The binder covers a mostly helical patch on an HTH cro/C1-type domain-containing protein from Novosphingobium, where nonpolar side chains lie beside exposed backbone carbonyls. All structures and binding effects here are computed, not measured.

Target: METAPTRYEALQQVAARFPSQQAMADAFGVSQPTIWRWLNQAKQIPPTFALLAESLTGISRHHLRPDIYPPEIPAAPARFCGVDHTGPLVAFNRGAALRDGASV

Starting nanobody, numbered sequentially rather than by an antibody scheme: DVQLQESGGGLVQAGGSLRLSCAASGSSISDMISGWWRQAPGKEREFVARIFSGGDTNLADSVKGRFTISIDSAENTLALQMNRLKPEDTAVYYCFAYRNRLYWGQGTQVTVSS

Co-folded model of the target and the binder:
């Protein structure tokens, strides 16, 4: 059983999946100083990159930006439909959004 | 415009092996970040493996030591070698490739029977 990483720990995990900050910058289409600022100043990934980071690395958007993508609530959603906020529409087969890329 | 087509899925007994292929057209897959995600019915999608354009790989802990990801530049294909398959590996496997945009294949079914 693992505790959830902080936003900073999640960003560090994303960065560890790349061979260098320059390689990460190239992948995200930003400058290497921008990656440095994420890691050393902001200590979190910008929201616009969270979905891409998840897709490329498997590091969950819910760990990277829980303020934007709240952790899923496992309670019985049918009984409490109005309180089931699982974040953006992201599902391979359930929302058909993955193939579009628009929801992810 | 990149198109991805998976193949190699099927039914296999536990302990067996399968090799998935993802054929890319429209760009060289060796210049992209590419990999695999999977989704079992009723479950959330799960990262499986990624290979970086420079050759570095990353695999999910659940498949490390059993799965290998590789690129065949001559055939412009991404491959996932799956060994010692378990019933929990049953899923639809989707390849992805990224360079400025994220592209997905349509998926290939892998079913592992006990």

The patch spans target Arg17 to Phe28 and Leu52 to Arg61. Substitutions are always in the binder, and the starting design is the first lead.

The first mutant combines Arg50 to Leu in CDR2 with Phe96 to Ile in CDR3. Arg50 hydrogen-bonds to the backbone of target Arg17 and Leu56, while Phe96 rests against Leu56. The predicted complex is less stable. No reliable pose emerges; leucine cannot supply those hydrogen bonds, though the lost ring may also matter.

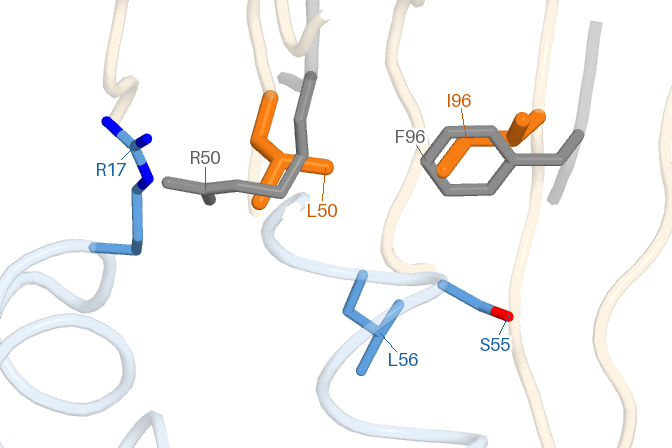
Arg50 to Leu and Phe96 to Ile near target Arg17 and Leu56, with old side chains gray, new ones orange and target residues blue. Throughout, dashed lines are the polar contacts of just the one model drawn; only those that persist from model to model count as bonds in the text.

Asn58 to Gln lengthens a CDR2 residue that touches and hydrogen-bonds to target Arg17, while Phe96 to Val shrinks the contact with target Leu56. Together they sharply lower predicted affinity. Placement is uncertain, perhaps because valine leaves a gap or glutamine overshoots.

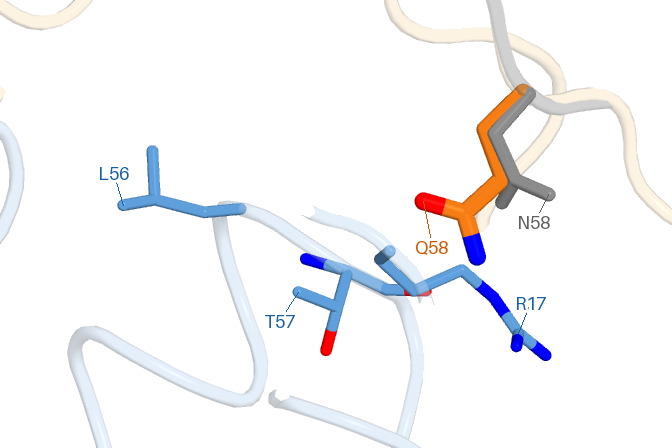
Asn58 to Gln, superposed near target Arg17, Leu56 and Thr57.

Arg50 to Trp replaces the backbone-binding arginine, and Leu102 to Thr changes a CDR3 residue that grazes target Ser55. The mutant is classed as strongly affinity-reducing in the prediction. It finds no dependable pose, and a rigid indole probably cannot mimic arginine's hydrogen bonding.

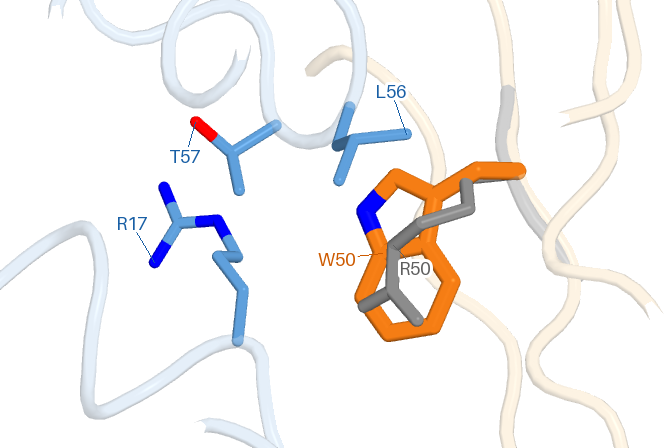
Arg50 to Trp, superposed near target Arg17, Leu56 and Thr57.

Arg50 to Lys and Leu102 to Arg alter the same two contacts. Against the current lead, the computed outcome is a large loss. The pose is unresolved, suggesting that positive charge at 50 is insufficient, unless Arg102 is responsible.

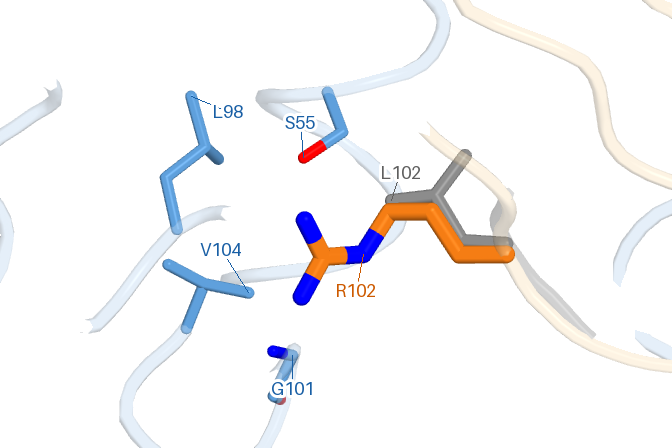
Leu102 to Arg, superposed near target Ser55, Leu98, Gly101 and Val104.

Tyr98 to Val accompanies Leu102 to His, beside target Ser55. Tyr98, in CDR3, hydrogen-bonds to the target's Ala27 backbone and lies against Ala27, Leu52 and Leu56. The modelled complex is much less stable. No clear pose forms, plausibly because valine lacks both ring and side-chain donor.

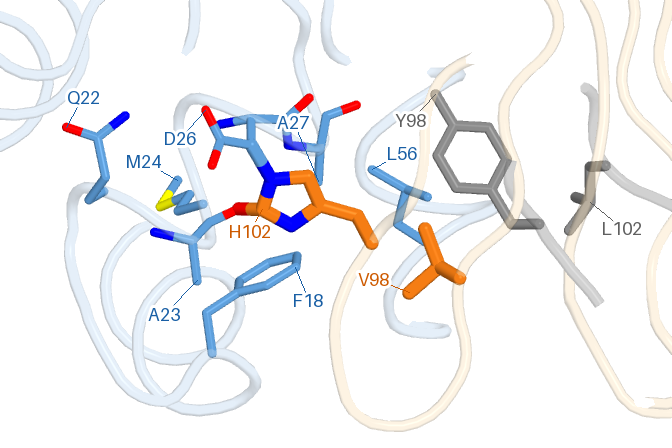
Tyr98 to Val and Leu102 to His, with target Phe18, Ala27 and Leu56.

Phe52 to Met changes the CDR2 ring covering target Phe18, Pro19 and Ala23, and Leu102 to Tyr enlarges the neighbor of target Ser55. Predicted affinity falls steeply. Without a trustworthy pose, methionine's flexibility and tyrosine's bulk are both suspects.

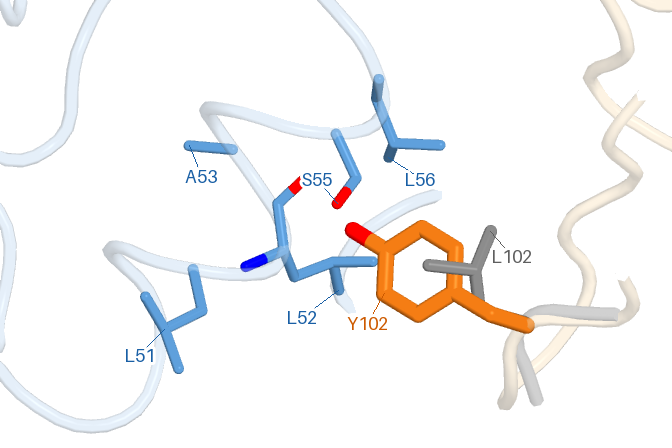
Leu102 to Tyr, superposed near target Leu52, Ser55 and Leu56.

Asn58 to Leu removes a hydrogen-bond partner of target Arg17, and Tyr98 to His puts a smaller ring by target Ala27. The prediction classes this mutant as strongly affinity-enhancing, and it becomes the current lead. In a shifted pose, Leu58 packs against target Arg17 and Thr57, and binder Asp56 reaches Pro19. His98 keeps the Ala27 backbone bond and touches Leu52 and Leu56. Added nonpolar contact alongside a preserved bond may explain the gain, but neither substitution is isolated.

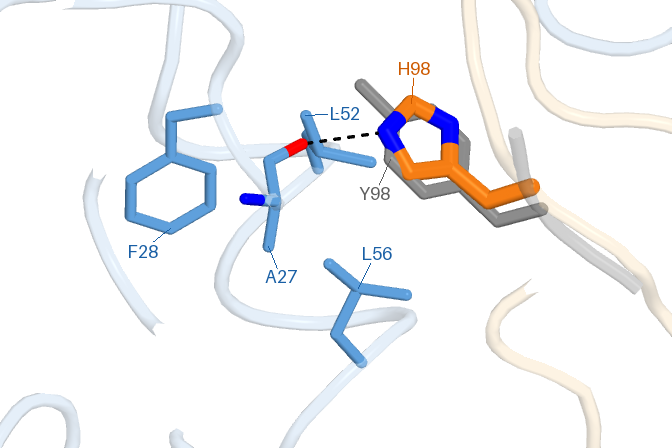
Tyr98 to His among target Ala27, Phe28, Leu52 and Leu56.

Phe52 to Arg alters the contact with target Phe18, Pro19 and Ala23; Leu102 to Met changes a residue now brushing target Leu52 and Ser55. The computed result is a heavy loss. No convincing pose appears, and charge probably suits that nonpolar spot poorly.

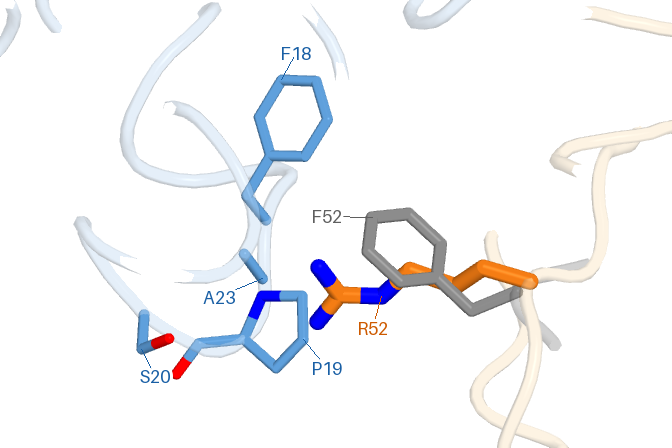
Phe52 to Arg, superposed near target Phe18, Pro19 and Ala23.

Phe52 to Ile revisits that spot, alongside Asn100 to Arg at a CDR3 position without steady target contact. The predicted complex is more stable, and both substitutions enter the current lead. The pose moves: Ile52 touches only target Pro19, Arg100 makes no lasting contact, and His98 leaves target Leu56. These sparser contacts do not explain the improvement.

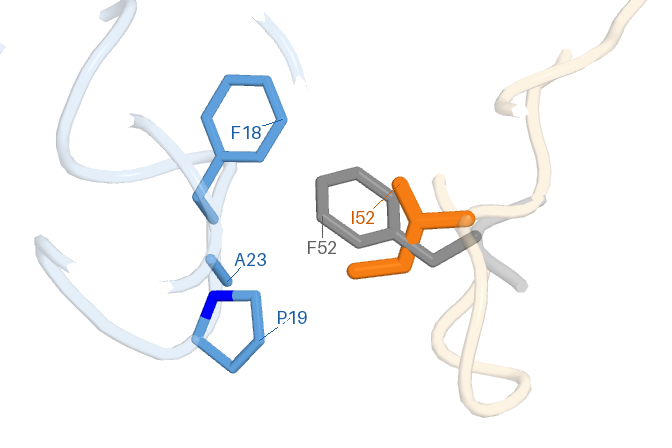
Phe52 to Ile, superposed near target Phe18, Pro19 and Ala23.

Arg50 to Gln replaces a residue now bonded only to the target's Arg17 backbone, and Phe96 to Leu removes the ring against target Leu56. Expected affinity drops sharply. The binder has no settled placement; shorter reach at 50 or poorer packing at 96 could be responsible.

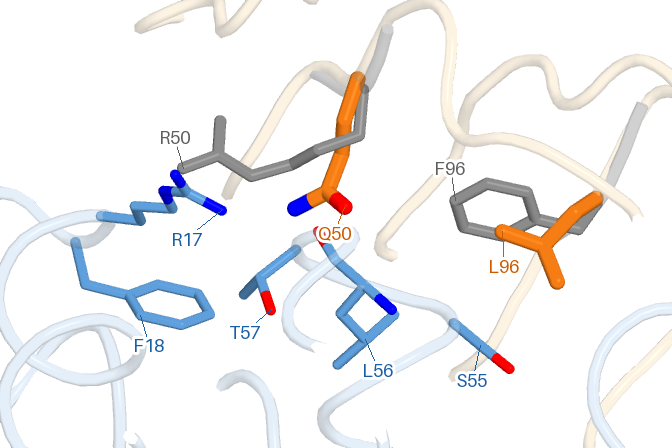
Arg50 to Gln and Phe96 to Leu, superposed near target Arg17 and Leu56.

Ile52 to Tyr and Leu58 to Phe introduce rings where the lead touches target Pro19, and Arg17 and Thr57, respectively. This mutant is predicted to be strongly affinity-reducing. With the binder repositioned, Tyr52 trades Pro19 for Ala23 and a hydrogen bond to target Asp26. Phe58 keeps only Arg17, and His98 regains Leu56. The new contacts apparently do not repay those lost.

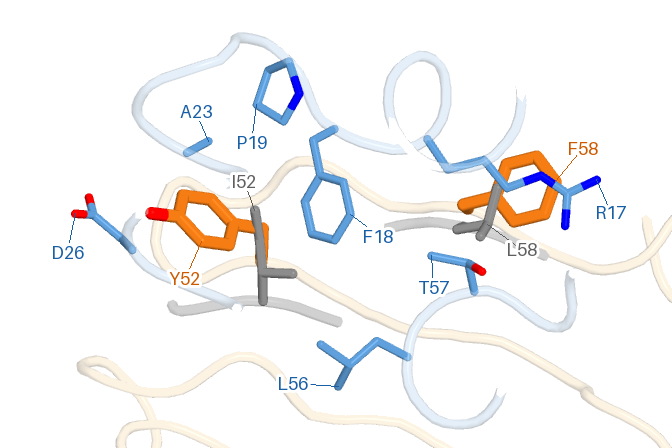
Ile52 to Tyr and Leu58 to Phe, with target Arg17, Pro19, Ala23 and Asp26.

Ile52 to Val and Asp56 to Val change both CDR2 residues that rest on target Pro19. The modelled outcome is a loss. After a shift, Val52 touches target Phe18 and Val56 has no steady partner, although Arg50 recovers its bond to the Leu56 backbone. Uncovering Pro19 is a likely cost.

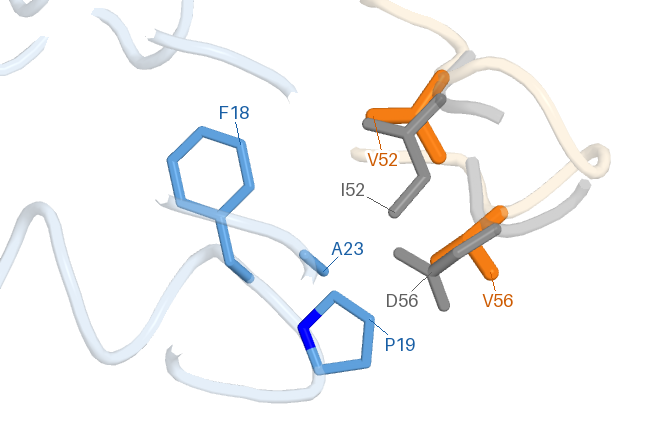
Ile52 to Val and Asp56 to Val beside target Phe18, Pro19 and Ala23.

His98 to Ile replaces a residue bonded to the target's Ala27 backbone and touching Leu52; Tyr103 to His changes a CDR3 position with no steady contact. The computed complex is far less stable. Ile98 packs against target Leu52 and Leu56 but cannot make the bond, and His103 stays unengaged. As the pose shifts, binder Phe47 gains target Leu56 and Phe96 loses it. As with valine, the missing donor at 98 probably matters.

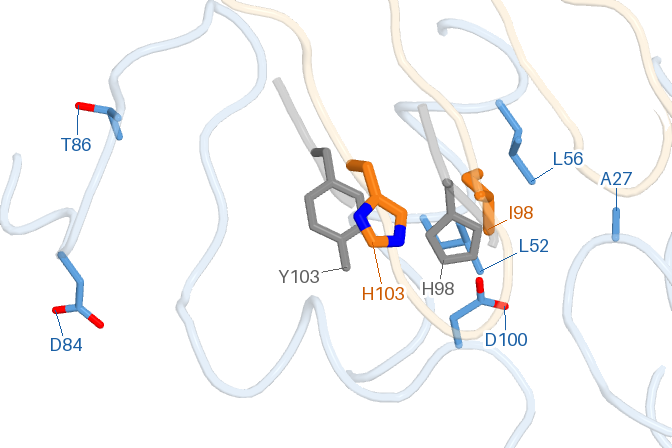
His98 to Ile and Tyr103 to His, with target Ala27, Leu52 and Leu56.

Asp56 to Ser, against target Pro19, is paired with Tyr103 to Glu at the unengaged position. Predicted affinity is about unchanged, so the current lead stays. The pose adjusts, Ser56 still touches Pro19, Glu103 finds no steady partner, and His98 regains target Leu56. The Pro19 contact seems not to need a charge.

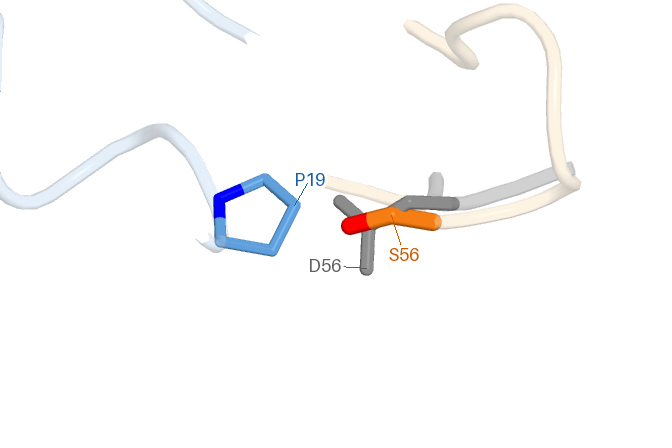
Asp56 to Ser beside target Pro19.

Ile52 to Tyr, over target Pro19, now comes with Leu58 to Glu, by target Arg17 and Thr57. The computed classification is strongly affinity-reducing. Although glutamate could pair with arginine, no credible pose results. Tyr52 is a shared suspect in both mutants carrying it.

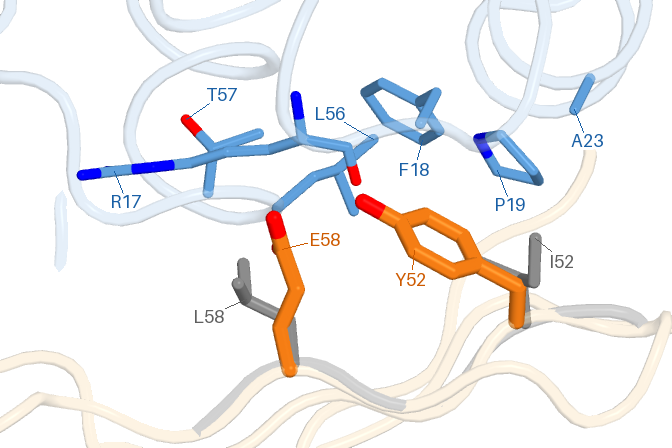
Ile52 to Tyr and Leu58 to Glu, superposed near target Arg17, Pro19 and Thr57.

Leu58 to Tyr changes the same Arg17 and Thr57 contact, together with Tyr103 to Val at the unengaged position. The predicted outcome is a gain, giving a new lead. Tyr58 both packs against and hydrogen-bonds to target Arg17, Val103 has no steady contact, and a shift brings binder Phe47 onto target Leu56. Combining a broad ring with a hydroxyl probably suits arginine, though Val103 may contribute.

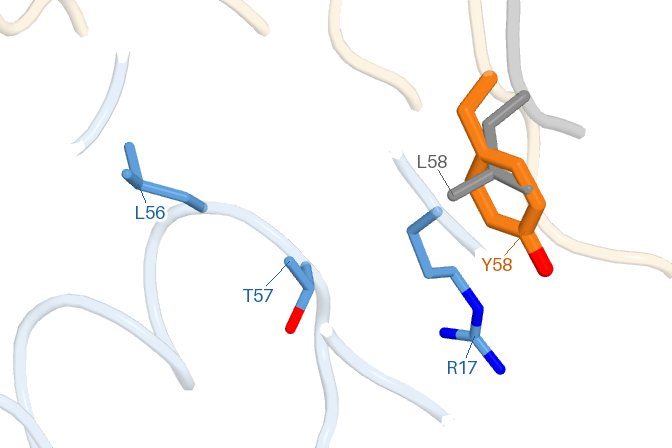
Leu58 to Tyr beside target Arg17, Leu56 and Thr57.

This lead is the best design overall, carrying Ile52, Tyr58, His98, Arg100 and Val103. Its interface is confidently modelled, and it is predicted to bind far better than the start.

Final sequence: DVQLQESGGGLVQAGGSLRLSCAASGSSISDMISGWWRQAPGKEREFVARIISGGDTYLADSVKGRFTISIDSAENTLALQMNRLKPEDTAVYYCFAHRRRLVWGQGTQVTVSS

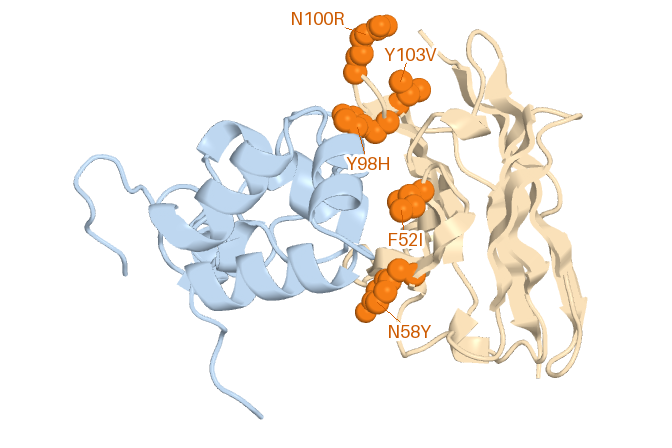
The final complex, with the target pale blue, the binder pale orange and side chains that differ from the start as orange spheres.

The predictions favor nonpolar cover for target Leu56, supplied by binder Ile33, Phe47 and Phe96, with framework Trp37 lying across target Glu54, Ser55 and Gly58 and bonding to the Ser55 backbone. They also favor side-chain donors to the target's backbone: Arg50 for Arg17 and His98 for Ala27. The target's Arg17 side chain is best served by tyrosine at binder position 58. Its Phe18 and Pro19 suit isoleucine at 52, with a small polar residue, aspartate or serine, at 56.

The predictions discourage aliphatic residues at 98, tyrosine or arginine at 52, and replacing Arg50, Phe96 or Leu102. Because every substitution came with a partner, these preferences remain inferences, especially at the lightly engaged position 102.